# Nanobody design against a Nonlabens spongiae AhpC/TSA domain protein

The target is the alkyl hydroperoxide reductase subunit C/thiol specific antioxidant domain-containing protein of Nonlabens spongiae.

Target sequence: MFFFNINKFEELRAEIEAKDKIILTAETFSLTRLDGEEVSVNLHKRDTLLLNFWATWCKPCIEEMLVDDQTSKSKYYISLESLETIKGFMRKHPNINVDTYRLDSIELPFEPKKIPFYPYHLKIYDGKIVK

Starting nanobody, numbered sequentially: QVQLVESGGGLVQSGDSLRLSCTASGRDLFFYIMGWYRQAPGKRRELVADIRRGGRANYADSVKGRFTISRDNTKDTVYLQMNSLKPEDTAVYYCNARRWSNGGEYWGKGTQVTVSS

Predicted complex (target, then binder):
């Protein structure tokens, strides 16, 4: 017979509710450039930060990237795929003129640790999701 | 750590051509915007040309039609073909590697180009 734990019930309920809502859980997190270099991103900047999640199989994501020819210090294209997969894709599509980064899903700076849909855009200002 | 090494500079006469080369070590150039800058005595460093991984290039107005930038990603090398050189092109030419955003800019030590009249 297992002891019933009210605290575990509260944790489970909070986890279910978090699946319907993205909650930031970090002040900074690390992205991996395609050459393997690490970049630290500060979520508490007083400047608008755009995290654009994409994948190599996401046609609408790729269409967005193809038309974005501007560099921005506050915009990051992020894929959760392996570095090898992302690099291979970018070599086959040299007309994509943006930087992109790898992030392991467990290192996402929010809960739940998954992307709810693609393309997925998060806008963050001073540690808060905006809009 | 990217190390950029320029070559091909020298003393030439007005109207001559030169080809500069920049070879990278340590990193794959495919992931960078490659460029050439120049600095004449007493002037600020200025962009001459840059080129993206797919081959799209930008040029300063002062060199359009005379200079051509190209890249060979398999040799980690970028080139600047300089035709119809003028005394005003005299400068130290620097190779540059940069990313689209979020840091990471590397410079070569430069190569002197001198164009006599």
């Amino acid at each position: 017979m297992f002891f019933f734990n009210i605290n575990k019930f509260e944790e489970l309920r909070a986890e279910i509710e978090a699946k319907d809502k993205i909650i930031l859980t970090a002040e900074t997190f690390s992205l991996t450039r395609l050459d393997g270099e690490e970049v630290s991103v500060n979520l508490h900047k007083r400047d608008t930060l755009l995290l654009n999640f994409w994948a190599t199989w996401c046609k609408p994501c790729i269409e967005e990237m193809l038309v974005d020819d501007q560099t921005s210090k506050s915009k990051y294209y992020i894929s959760l795929e392996s570095l090898e997969t992302i690099k291979g894709f970018m070599r086959k599509h040299p007309n994509i003129n943006v930087d992109t980064y790898r992030l392991d899903s467990i290192e996402l700076p929010f809960e739940p640790k998954k992307i709810p849909f693609y393309p997925y855009h998060l806008k963050i200002y001073d540690g808060k999701i905006v809009k | 750590q990217v190390q950029l090494v320029e070559s091909g500079g020298g003393l030439v006469q007005s109207g001559d051509s030169l080809r500069l080369s920049c070879t990278a070590s340590g990193r794959d150039l495919f992931f960078y915007i490659m460029g050439w800058y120049r600095q004449a005595p007493g002037k600020r460093r200025e962009l001459v040309a840059d080129i993206r991984r797919g081959g799209r290039a930008n040029y300063a107005d002062s060199v359009k039609g005379r200079f051509t930038i190209s890249r060979d990603n398999t040799k980690d090398t970028v080139y600047l073909q300089m035709n119809s050189l003028k005394p005003e092109d005299t400068a130290v030419y620097y190779c540059n590697a940069r990313r689209w955003s979020n840091g990471g800019e590397y410079w070569g030590k430069g190569t002197q180009v001198t164009v006599s009249s």

All structures and outcomes here are computed predictions, and none rests on a binding measurement.

## Step 1: R52H+G54N+S101V

Should the binder carry R52H+G54N+S101V, its predicted affinity falls sharply. In the starting CDR2, R52 rests against target N97 and G54 grazes target P94, while S101 in CDR3 hydrogen-bonds to target S72 and D99. The variant cannot be placed reliably, so the starting sequence remains the working design.

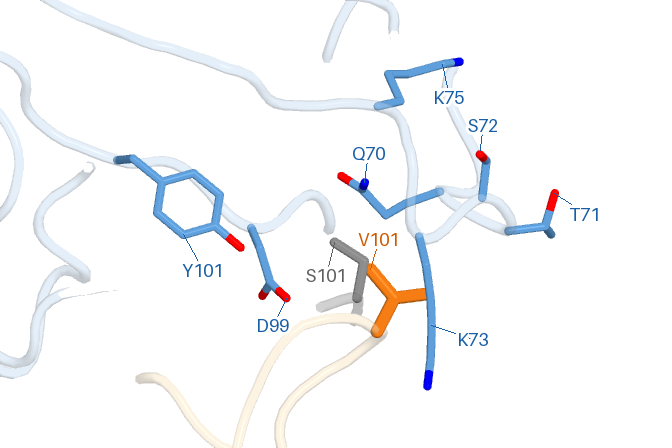
S101V near target S72, K73 and D99, with the old side chain gray, the new one orange and target residues blue. The close-ups each come from a single predicted structure, whose polar contacts are dashed; the discussion ignores those that don't recur across predictions.

## Step 2: R52H+G54N

Per the model, R52H+G54N probably impairs recognition severely. Again no dependable pose emerges, so the CDR2 pair is enough to cause the loss without S101V. Histidine may be too short to replace arginine against target N97, but the two mutations are not separated here.

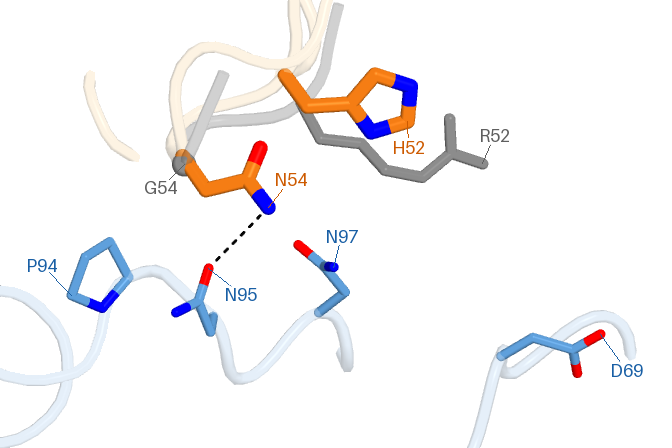
R52H+G54N with target D69, P94, N95 and N97.

## Step 3: R99T+S101V+N102D

Following R99T+S101V+N102D in CDR3, predicted binding is enhanced. Binder R99 formed salt bridges with target D35 and E37 but sat close to the positive target R33. Threonine gives up the bridges and keeps the packing on R33 without the repulsion.

Binder V101 packs against target Q70, K73, Y76 and D99. Binder D102 leaves target K73 and Y76 for a salt bridge with R33, packing on V39 and a hydrogen bond to Y101, despite the nearby target D99. Better charge matching around R33 plausibly helps, though no mutation can be credited alone. All three enter the working design.

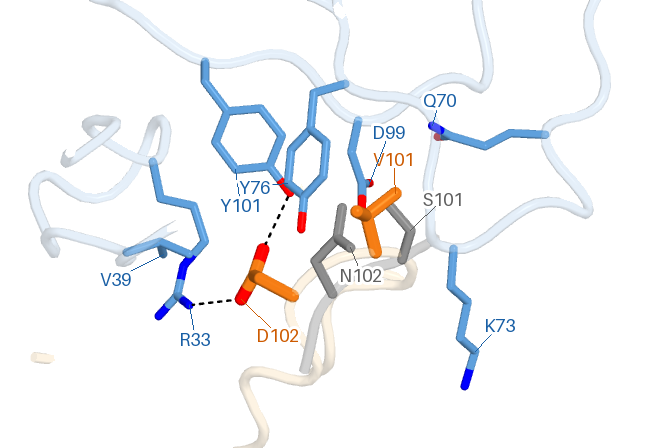
S101V+N102D among target R33, V39, Q70, K73, Y76, D99 and Y101.

## Step 4: F31E+W100E

Carrying F31E+W100E, the binder is probably much weaker than the working design. In CDR1, E31 keeps the phenylalanine's contact with target L34, loses K87 and brings a negative charge near D35. Binder E100 loses the tryptophan's hydrogen bonds to the backbone of target Q70 and T71. Either charge repulsion or the lost contacts could be responsible.

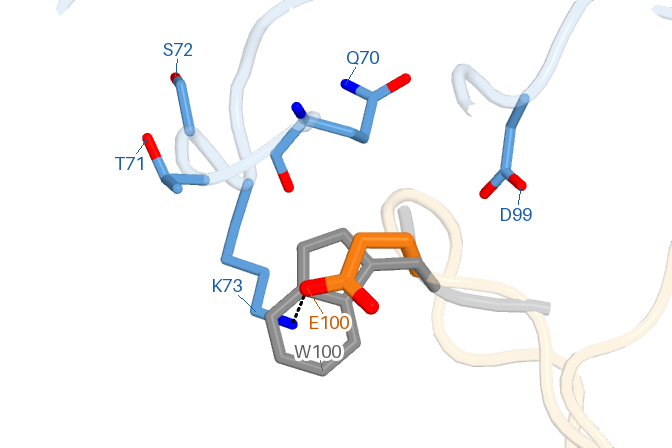
W100E beside target Q70, T71, K73 and D99.

## Step 5: D28Q+R53F+D102L

With D28Q+R53F+D102L, affinity is expected to drop steeply. The mutations remove the salt bridges from binder D28 to target K87 and R91 and from binder D102 to target R33, along with the hydrogen bond from binder R53 to the backbone of target I96. All three CDRs change and no credible pose remains, so the cause cannot be assigned.

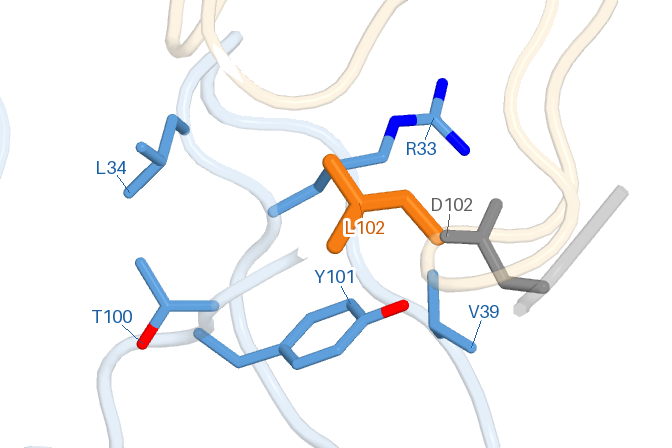
D102L, laid onto the earlier design's pose, near target R33, V39 and Y101.

## Step 6: G54N+W100S

According to the model, G54N+W100S probably enhances recognition. Binder N54 trades the glycine's backbone hydrogen bond with target P94 for packing on N95 and N97, and binder R52 regains a contact with N97 lost in step 3. Binder S100 keeps the tryptophan's packing on target Q70 and adds a side-chain hydrogen bond to D99, so a large ring appears unnecessary here.

Both mutations are carried forward. Tolerance of N54 points to R52H as the problem in steps 1 and 2, although CDR3 has since changed.

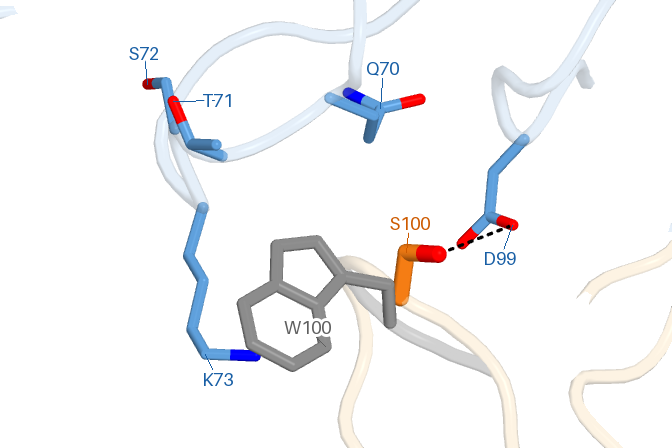
W100S with target Q70, T71, K73 and D99.

## Step 7: G104M

After G104M, predicted binding is reduced. The CDR3 glycine only brushes target R33, whereas methionine packs against it. However, binder T99 and D102 both lose their packing on R33, and binder S100 loses target Q70. The added bulk seems to displace more useful contacts, so glycine stays.

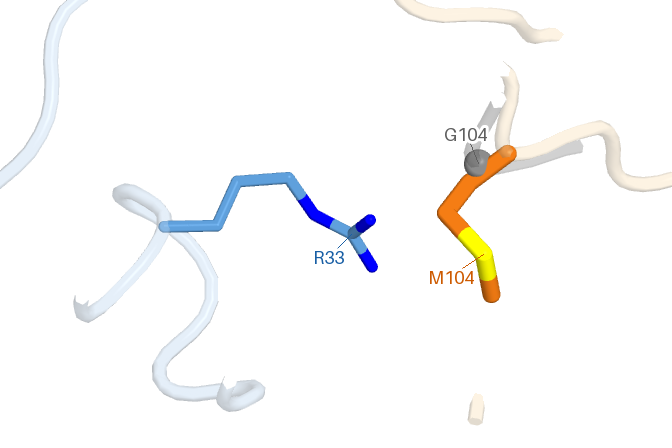
G104M next to target R33.

## Step 8: R27S+Y32I+S100Y

A binder bearing R27S+Y32I+S100Y is probably far weaker than the working design. Binder R27 was only marginally in touch with target D35, and serine makes no lasting contact. The pose shifts: binder I32 lies on target N97 and V98, without the tyrosine's hydrogen bond to D35, and binder Y100 moves from target Q70 toward R33 and Y101. The new packing apparently does not make up for the old arrangement.

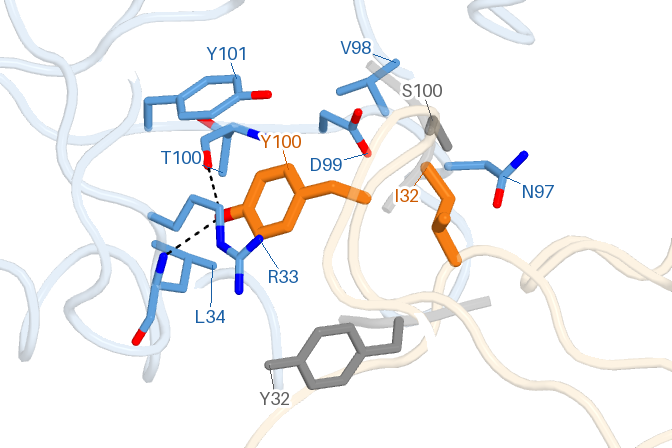
Y32I+S100Y with target R33, L34, N97, V98, D99 and Y101.

## Step 9: Y32K+R53I+R56N

Should the binder take on Y32K+R53I+R56N, its computed affinity falls a long way. In the working design, Y32 hydrogen-bonds to target D35 and R56 pairs with target D69. Binder R53 bonds to the backbone of target M90, H93 and I96, where a helix runs into a loop. Isoleucine has no side-chain donors for that role, but the variant has no trustworthy pose to show which loss matters most.

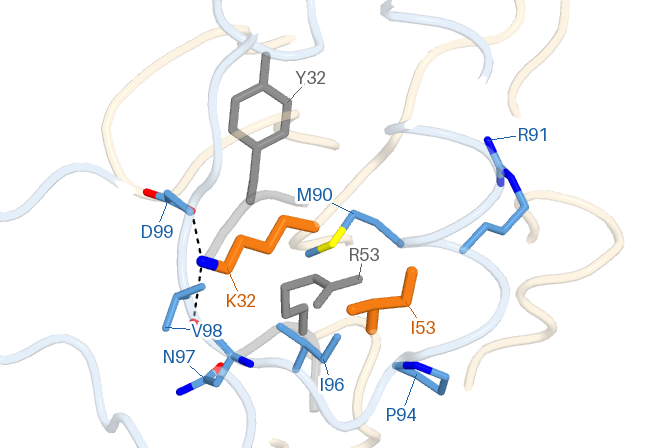
Y32K+R53I near target M90, P94, I96, N97 and V98.

## Step 10: F31V

Per the model, F31V probably improves recognition. Valine keeps the contact with target L34 and gives up the one with D35. Its CDR1 neighbors adjust: F30 reaches target L34, D28 packs on target D35, and the R27 backbone bonds to target R91. That arginine loses its links to binder D28 and to framework residues N73 and D76.

The smaller hydrophobic side chain may let CDR1 settle more closely. V31 joins the working design.

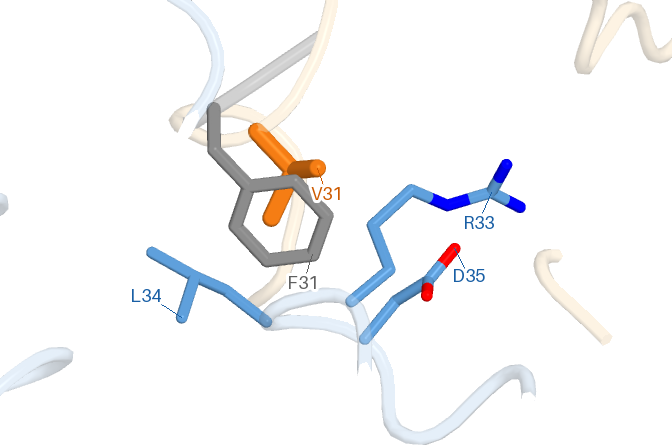
F31V with target R33, L34 and D35.

## Step 11: R27Q+D102N

Following R27Q+D102N, predicted binding is greatly reduced. Binder Q27 bonds to target D35 and K87 instead of R91, and binder F30 loses target L34. Binder N102 turns toward target K73, abandoning R33, V39 and Y101. Since asparagine is nearly the shape of aspartate, the charge probably holds position 102 against R33, though R27Q may share in the loss.

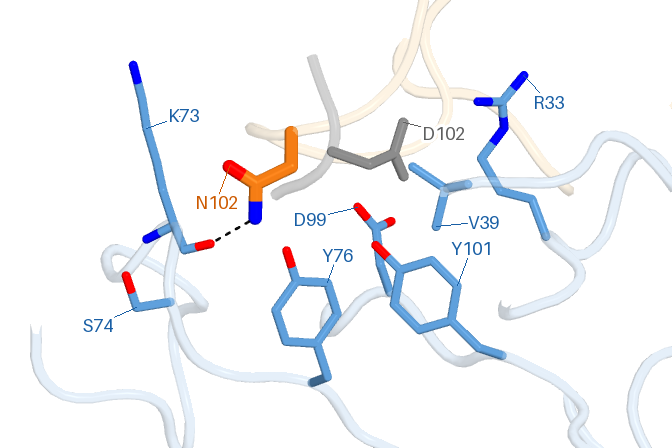
D102N among target R33, V39, K73, Y76 and Y101.

## Step 12: R53Q

Carrying R53Q, the binder is probably much weaker than the working design. Glutamine only skims target P94 and N97, and the hydrogen bonds to the backbone of M90, H93 and I96 disappear. Polarity alone seems insufficient: the site appears to need arginine's reach and its ability to donate to several carbonyls at once.

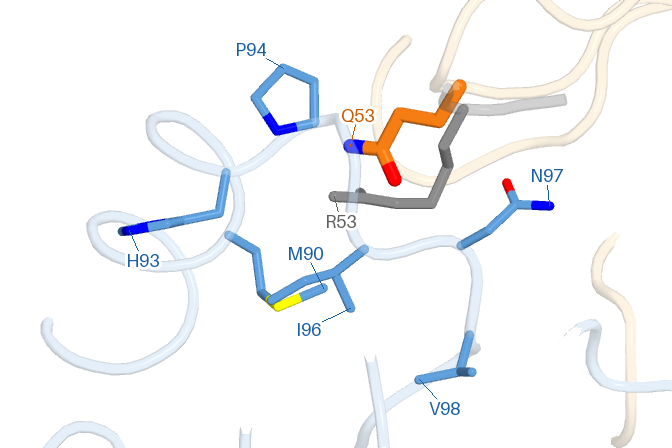
R53Q near target M90, H93, P94, I96 and N97.

## Step 13: R53F

With R53F, affinity is expected to fall sharply. The model finds no convincing pose. A phenyl ring offers bulk but cannot hydrogen-bond to the target backbone, which supports the reading from step 12. This mutation alone could account for step 5.

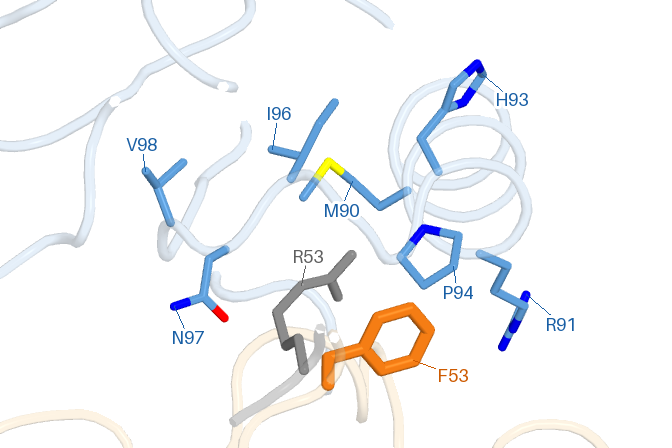
R53F, laid onto the earlier design's pose, near target M90, H93, I96 and N97.

## Step 14: R53T+V101T+Y106W

In the model, R53T+V101T+Y106W probably damages recognition badly. Binder T101 puts a hydroxyl where valine packed against target Q70, K73, Y76 and D99, and binder W106 lacks the hydroxyl with which tyrosine can bond to target R33. No reliable pose results. Losing binder R53 may be explanation enough, so little is learned about the CDR3 mutations.

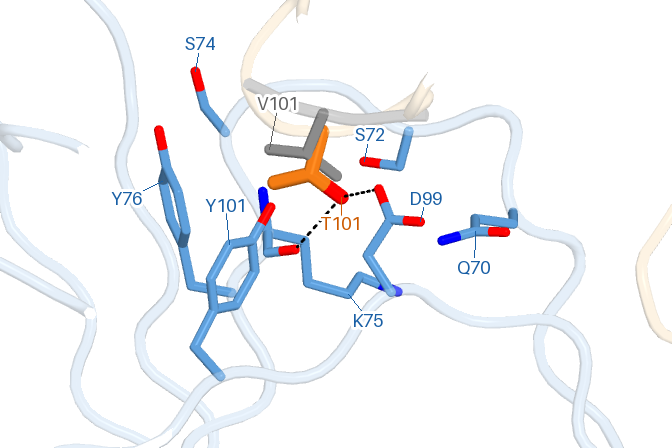
V101T with target Q70, Y76, D99 and Y101.

## Step 15: T99I+V101P

After T99I+V101P, predicted binding is much reduced. Binder I99 extends its packing from target R33 to L34 and D35, and CDR1 rearranges. Binder P101 loses nearly all of the valine's packing and, having no amide hydrogen, cannot donate a backbone hydrogen bond to target D99. Proline is the likelier cause, but it is not tested alone.

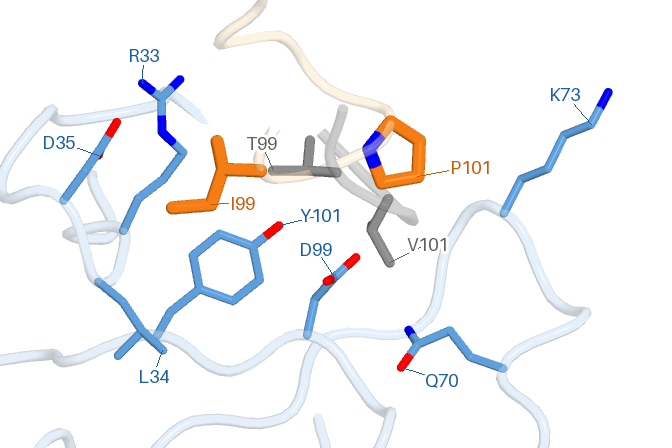
T99I+V101P with target R33, L34, D35, Q70, K73 and D99.

## Step 16: R53V+R56A+Y106K

A binder bearing R53V+R56A+Y106K is probably far weaker than the working design. It cannot be positioned with confidence. Binder R56 by now makes only slight contact with target D69, while K106 replaces a hydrogen-bond partner of target R33 with a like charge. As in every variant lacking R53, the missing bonds to the target backbone are a plausible cause.

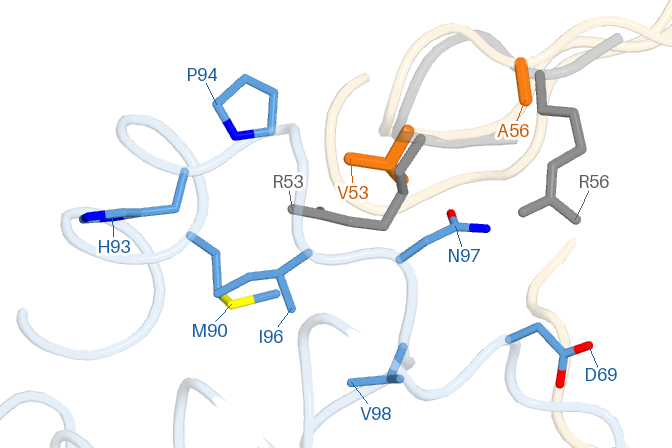
R53V+R56A near target D69, M90, H93, I96 and N97.

## Step 17: T99A

Should the binder carry T99A, its predicted affinity falls steeply. Alanine touches target D35 instead of R33. Binder Y32 loses its hydrogen bond to D35, and binder F30 comes off target L34. Threonine may act as a spacer that keeps CDR1 and CDR3 aligned around R33, and it is retained.

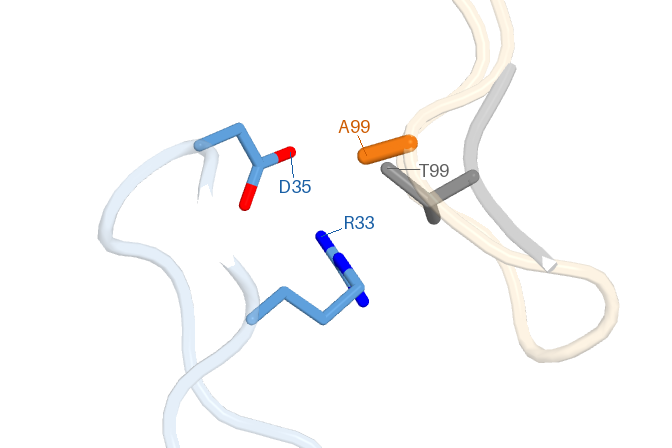
T99A, with the old binder laid onto the new pose, beside target R33 and D35.

## The resulting design and what the target wants

The best design overall is that of step 10, carrying F31V+G54N+R99T+W100S+S101V+N102D. It is predicted to bind far better than the starting nanobody, with a confidently modelled interface.

Final sequence: QVQLVESGGGLVQSGDSLRLSCTASGRDLFVYIMGWYRQAPGKRRELVADIRRNGRANYADSVKGRFTISRDNTKDTVYLQMNSLKPEDTAVYYCNARTSVDGGEYWGKGTQVTVSS

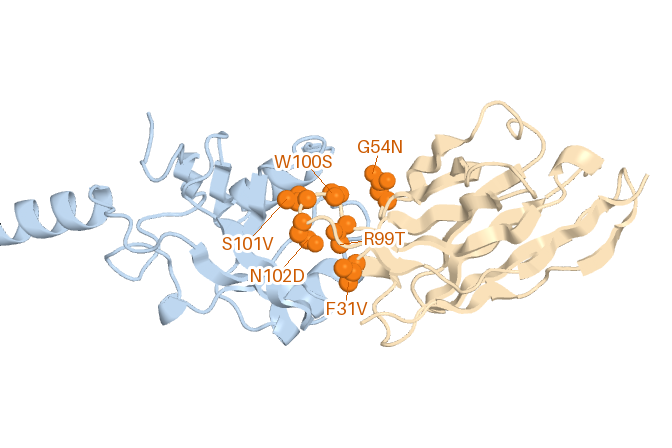
The whole final complex, with the target pale blue, the binder pale orange and side chains that differ from the start as orange spheres.

In CDR2, the predictions most clearly favor arginine at 53, bonding to the backbone of target M90, H93 and I96. Binder R52 and N54 flank it by packing on target N97.

In CDR3, they favor surrounding target R33 with threonine at 99, an acidic side chain at 102 and tyrosine at 106, with glycine at 104 leaving room. A small polar residue at 100 and valine at 101 suit target Q70 and D99, with both backbones bonding to D99.

In CDR1, they favor F30 against the target's K87–R91 helix, a small hydrophobic residue at 31 on target L34, Y32 bonded to target D35, and D28 paired with target K87.

The changes to avoid most clearly are replacing R53, shrinking T99 to alanine and adding bulk at 104. On weaker evidence from combined mutations, the predictions also disfavor histidine at 52, glutamate at 31 or 100, proline at 101 and a neutral residue at 102.